A tryptophan on a beta strand, with leucine, tyrosine and acidic side chains nearby, marks the binding site on the target, the bacterial ribosomal silencing factor RsfS.

The target's sequence is: MDSKKIAIICAKIADEKKAQDIVILDVDKISSITDYFVICSAINERQLHAIADEIDKEMKKISVKKFGMEGYREAKWVLIDYGDFIVHIFEKEIRSYYDLELLWGDAPKVEW

The starting design is a helical minibinder of 92 residues: SLLEKLKSLIKDMMKRMPDNKEVMRILNKALEMIKDYEELVEEEGENEEVKRKFFEALGRLMMRILVLVALASPEQYKKLADRALKLKNEKN

Predicted structure:
Amino acid sequence: MDSKKIAIICAKIADEKKAQDIVILDVDKISSITDYFVICSAINERQLHAIADEIDKEMKKISVKKFGMEGYREAKWVLIDYGDFIVHIFEKEIRSYYDLELLWGDAPKVEW
Amino acid sequence: SLLEKLKSLIKDMMKRMPDNKEVMRILNKALEMIKDYEELVEEEGENEEVKRKFFEALGRLMMRILVLVALASPEQYKKLADRALKLKNEKN
Repeated sequence: MDSKKIAIICAKIADEKKAQDIVILDVDKISSITDYFVICSAINERQLHAIADEIDKEMKKISVKKFGMEGYREAKWVLIDYGDFIVHIFEKEIRSYYDLELLWGDAPKVEW
Repeated sequence: SLLEKLKSLIKDMMKRMPDNKEVMRILNKALEMIKDYEELVEEEGENEEVKRKFFEALGRLMMRILVLVALASPEQYKKLADRALKLKNEKN
């Protein structure tokens, strides 16, 4: 299964968990780090954990390798590294402070 | 070179956050990856596919460090993010 299709699955999972401001950035041409960022916001810690847990669960079901995860306990900015794409889950108020999208805002958005 | 700038950034972060065991572990892993890559290039020369995969892996590790730094110190995050943007622009 290609990484774009899997990144879209992650965005749909986040949507099912009522995440806000869900975007997929195609960073392949502007970054050597990965191919896609899946970015979304949660309004509280419980929702943030629910999004992360459901993505983790569904990725395991389809045997997508997780290379690492950071920030889960703090529930402010969770990064899940799947190699060909990276999932970012922000607490809503913090997302603009870290401004990750400004750094990568030139990237085309993927329709999901 | 880009590798020398990355090593300098990593060492600077180690000096700023020496007591954070998780950050230090990942920073040391990044330095080890760079050392291993430099040795491979010295012995066998550059290979474009190996170089690409190396920078992909290192970049993802640096993204994980960025999150850990952000959680520990918003001020240090801003400094690291600014330097990362500068390095990204130099690759263009």

All structures and binding outcomes here are computer predictions, not measurements. Each round makes one substitution in the parent, the best design so far, and only a variant that ranks higher replaces it.

Problem: What follows from changing Y to K at position 77, in the binder's helix 4?

Solution: The variant ranks far lower. The tyrosine rests against target W77 and Y98 and hydrogen-bonds to the Y98 backbone. With lysine, the binder cannot be placed reliably, which suggests that this aromatic patch needs a ring against it.

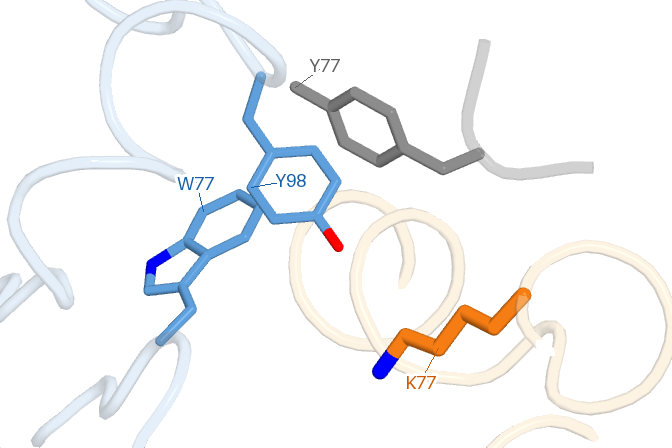
Y to K at position 77, overlaid on the parent's pose, with the old side chain gray, the new one orange and target W77 and Y98 blue. The close-ups each come from a single predicted structure, whose polar contacts are dashed; the discussion ignores those that don't recur across predictions.

Problem: How does V to I at position 67, in helix 3, fare?

Solution: It ranks lower. Valine nestles among target E70, W77 and L79, whereas the isoleucine variant has no dependable modelled position. The space may be too tight for an extra carbon.

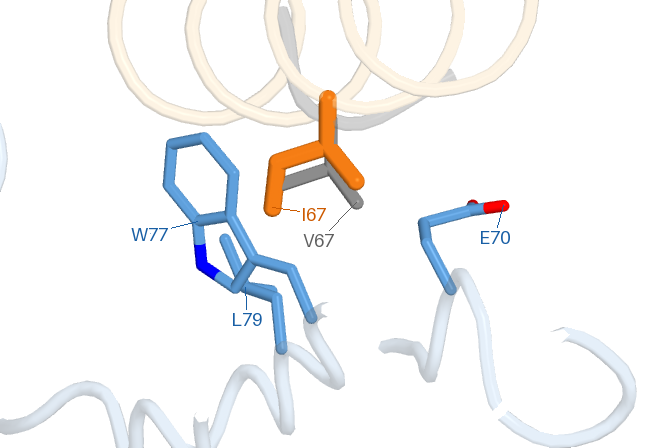
V to I at position 67, with target E70, W77 and L79.

Problem: What is the effect of E to R at position 56, in helix 3?

Solution: The substitution is predicted to stabilize the complex and is carried forward. Glutamate only grazes target S32 and I33, while arginine lies against I33 and T34 and forms salt bridges with D35 and D84. A positive charge probably suits these acidic loops. Binder R60 also gains contact with target I86.

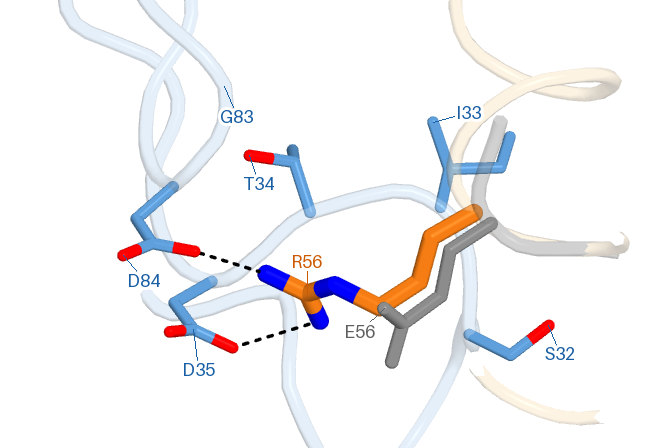
E to R at position 56, with target I33, T34, D35 and D84.

Problem: Where does K to F at position 88, in helix 4, rank?

Solution: It ranks far higher and becomes the parent. Lysine's hydrogen bond to the target's L103 backbone and salt bridge with D106 give way to backbone hydrogen bonding with S32 and packing against I33. Binder L85 now meets target W104, and binder R64 bonds to the target's F67 backbone, although binder R56, L66 and Y77 each lose a contact. The gain may reflect both the nonpolar ring and a resettling of helix 4.

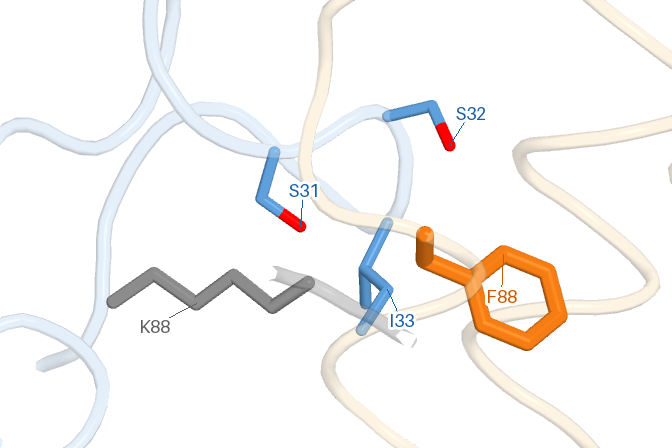
K to F at position 88, with the old binder overlaid on the new pose beside target S31, S32 and I33.

Problem: What does L to K at position 68, in helix 3, do?

Solution: The rank hardly moves. Both side chains lie against target E70, and lysine adds a salt bridge to it. Binder N89 gains a hydrogen bond to target S31, but binder R64 loses its bond to target F67, so the changes may cancel.

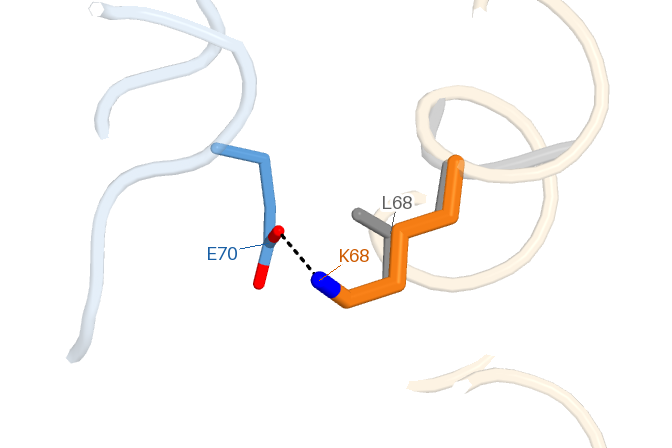
L to K at position 68, with target E70.

Problem: How does R to L at position 60, in helix 3, compare with the parent?

Solution: It is predicted to destabilize the complex. Leucine still touches target I33 and I86, but gives up arginine's contact with G83 and salt bridge with D81. Nonpolar packing alone seems a poor replacement for that charge pair.

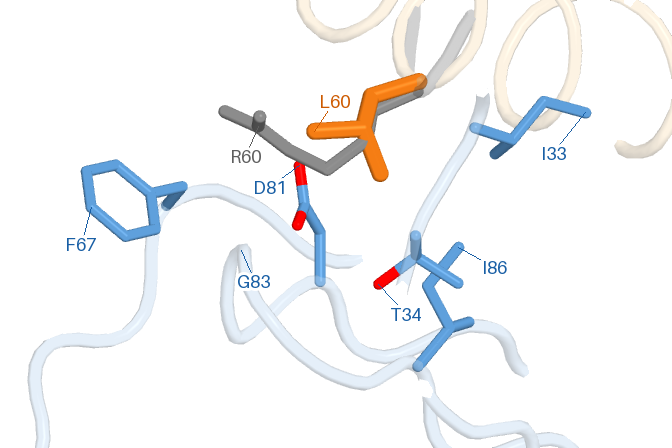
R to L at position 60, with target I33, D81, G83 and I86.

Problem: What comes of F to Y at position 55, in helix 3?

Solution: The variant ranks about level with the parent. Either ring only brushes target S32, so the added hydroxyl probably has little to act on.

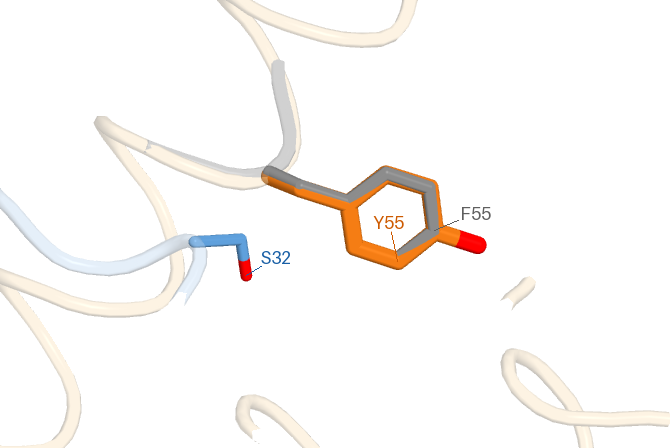
F to Y at position 55, with target S32.

Problem: What happens with P to W at position 74, in helix 4?

Solution: The design ranks lower. Proline sits against target Y97, and tryptophan reaches Y98 as well. However, binder A70 loses its backbone hydrogen bond to target Y98, and binder K78 loses hold of target Y97. The large ring appears to disturb its neighbours, despite added contacts at binder R56 and M63.

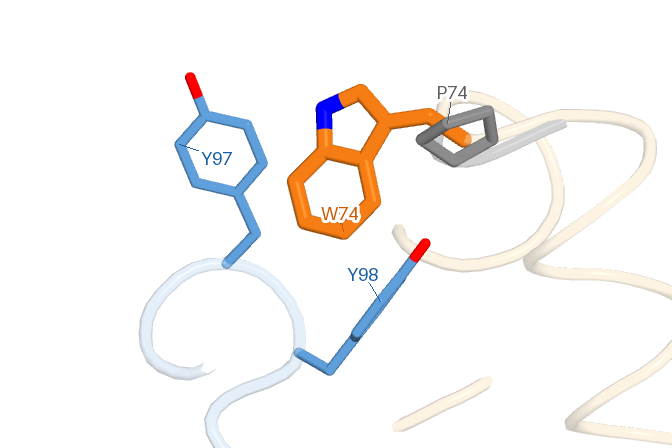
P to W at position 74, with target Y97 and Y98.

Problem: How does the design respond to A to L at position 70, in helix 3?

Solution: It ranks far lower. Leucine keeps alanine's contacts with target W77 and Y98, but binder Y77 loses its packing against both, and binder K78 loses its hydrogen bond to target Y97. The added bulk probably crowds out the tyrosine tested in the first round.

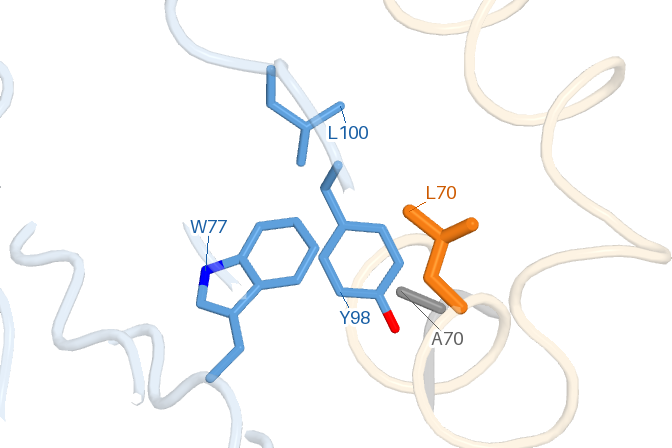
A to L at position 70, with target W77, Y98 and L100.

Problem: What results from L to Q at position 71, in helix 3?

Solution: Predicted stability is about the same. Glutamine keeps leucine's contact with target E74 and adds a hydrogen bond, which may only repay the cost of taking polar groups out of water.

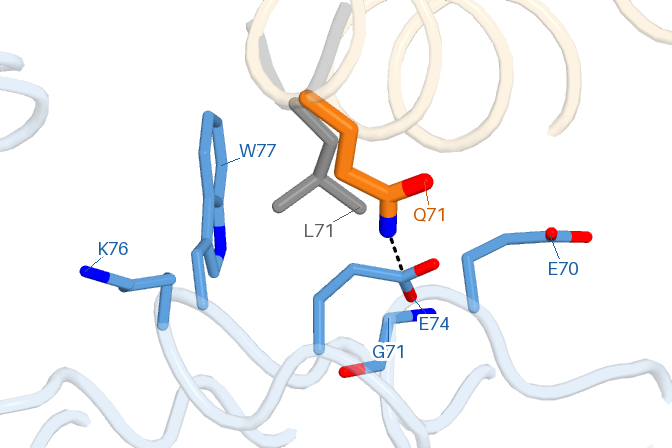
L to Q at position 71, with target E74 and K76.

Problem: How does N to D at position 89, in the loop after helix 4, fare?

Solution: The rank holds steady. Asparagine hydrogen-bonds to target W104, while aspartate merely skims target I30. Binder E90 picks up a hydrogen bond to the target's S32 backbone, perhaps compensating.

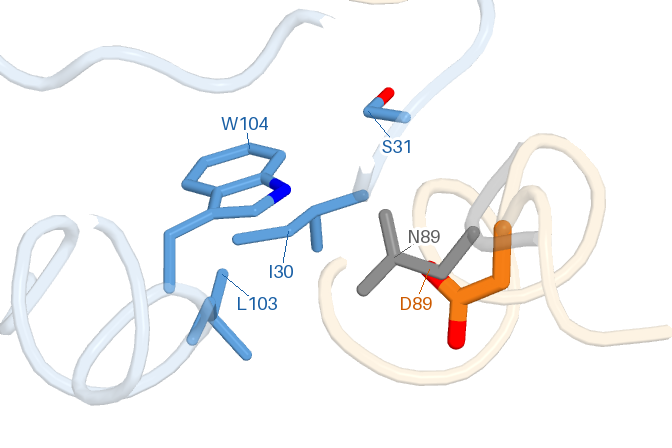
N to D at position 89, with target I30 and W104.

Problem: What is the outcome of V to S at position 67, in helix 3?

Solution: This substitution is predicted to destabilize the complex. Serine touches target W77 but loses valine's contacts with E70 and L79. Since the larger isoleucine also ranks lower, the position seems to favor a nonpolar side chain of valine's size.

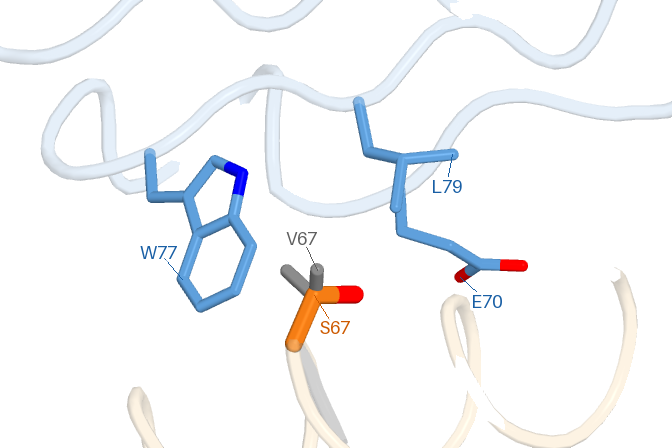
V to S at position 67, with target E70, W77 and L79.

Problem: Where does L to I at position 85, in helix 4, rank?

Solution: It roughly ties with the parent. Both isomers lean on target L103 and W104, which apparently accept either shape, and the contact shifts elsewhere bring no net gain.

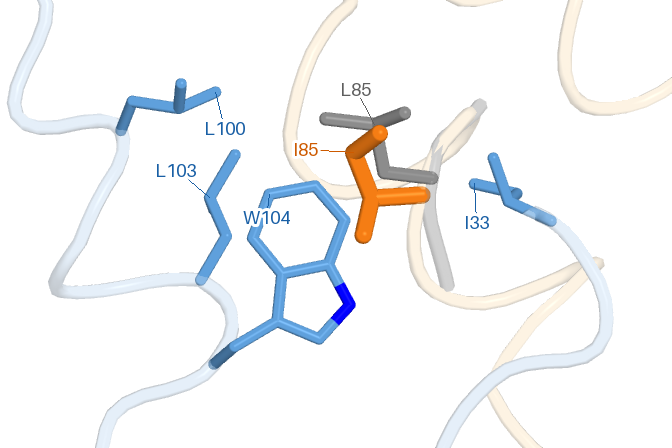
L to I at position 85, with target L103 and W104.

Problem: What does E to Q at position 75, in helix 4, do?

Solution: The ranking is essentially unchanged. Both residues make only glancing contact with target Y97, so the charge here probably matters little.

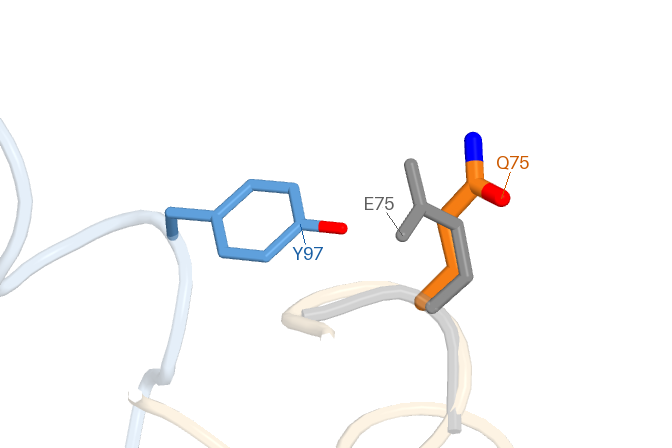
E to Q at position 75, with target Y97.

Problem: What follows from I to K at position 26, in helix 2?

Solution: The variant ranks higher and becomes the parent. Isoleucine has no lasting contact with the target, whereas lysine forms a salt bridge with target E70. That glutamate lies near binder E22 in the starting design, so lysine may also ease a repulsion. Binder M63 gains packing against target F37, H88 and L100.

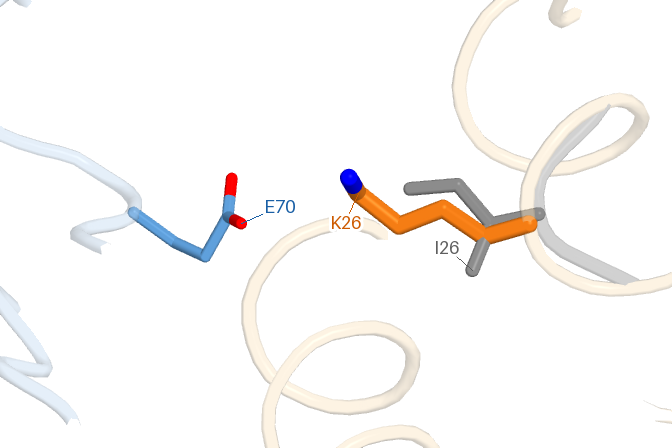
I to K at position 26, with target E70.

Problem: How does K to D at position 78, in helix 4, compare with the parent?

Solution: The two rank about equally. Lysine lies along target Y97 and bonds to its backbone. Aspartate also hydrogen-bonds to Y97, which may explain why the charge reversal is tolerated.

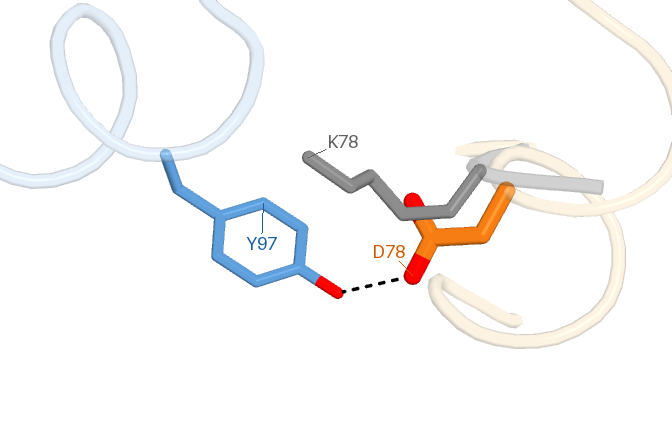
K to D at position 78, with target Y97.

Problem: What does L to I at position 85 do now that the parent carries K26?

Solution: Again the rank scarcely changes. Contact with target L103 and W104 persists, while binder M63 loses target F37, H88 and L100. This hints that those M63 contacts are not the main benefit of K26.

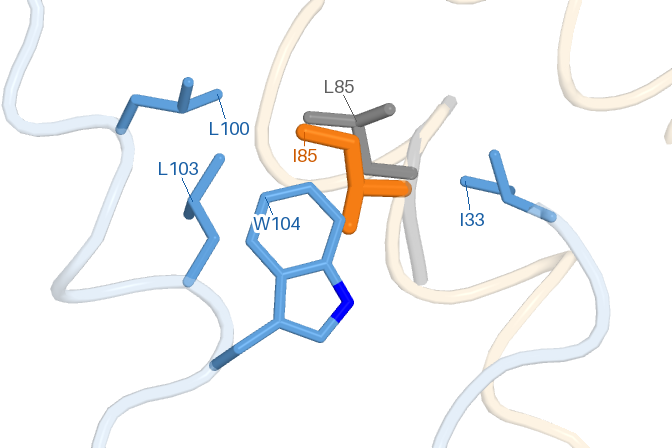
L to I at position 85, with target I33, L100, L103 and W104.

Problem: What is the effect of L to F at position 85?

Solution: Predicted stability stays much the same. The ring covers target L103 and W104 as leucine does, so this patch seems to accept several hydrophobic shapes.

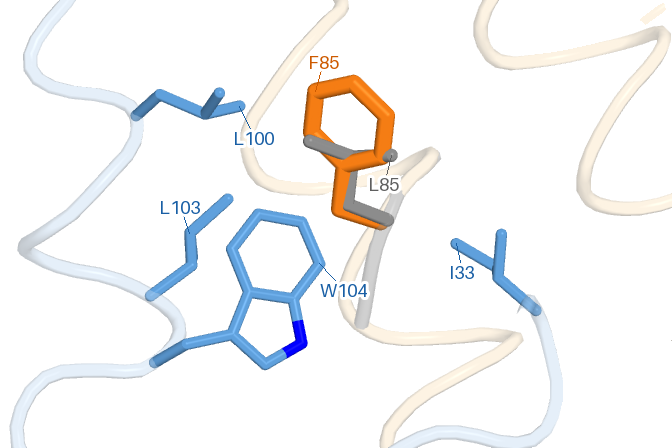
L to F at position 85, with target L103 and W104.

The best design overall combines E to R at position 56, K to F at position 88 and I to K at position 26. It ranks far higher than the start, and its interface is modelled with confidence.

Its sequence is: SLLEKLKSLIKDMMKRMPDNKEVMRKLNKALEMIKDYEELVEEEGENEEVKRKFFRALGRLMMRILVLVALASPEQYKKLADRALKLFNEKN

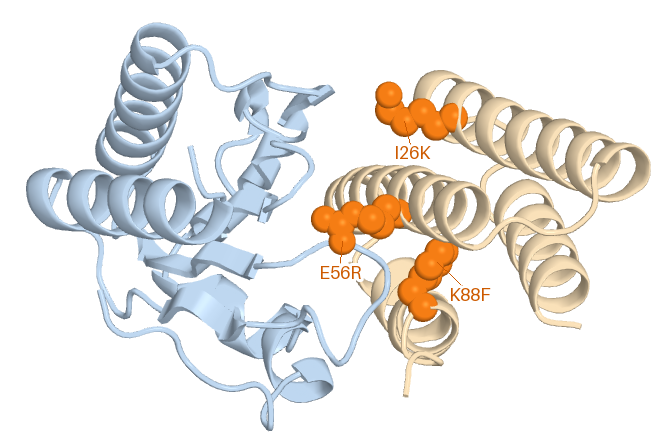
The whole final complex, with the target pale blue, the binder pale orange and the substituted side chains as orange spheres.

On this target, the predictions favor positive side chains facing the acidic residues: binder R56 for target D35 and D84, binder R60 for target D81, and binder K26 for target E70. Binder R64 pairs with target E70 and D81, and binder M63 packs broadly, though neither is tested by substitution. An extra salt bridge does not always help, as lysine at position 68 shows.

They also favor closely fitted nonpolar packing. Around target W77 and Y98, that means an aromatic ring at binder position 77, a small residue at 70 and valine at 67, with proline at 74 beside target Y97. Phenylalanine at 88 suits the target's I33 loop, and position 85 accepts leucine, isoleucine or phenylalanine. Binder positions 55, 71, 75, 78 and 89 tolerate the substitutions tried. The changes to avoid are added bulk at 70 or 74, a larger or a small polar residue at 67, lysine in place of the ring at 77, and loss of the positive charge at 60.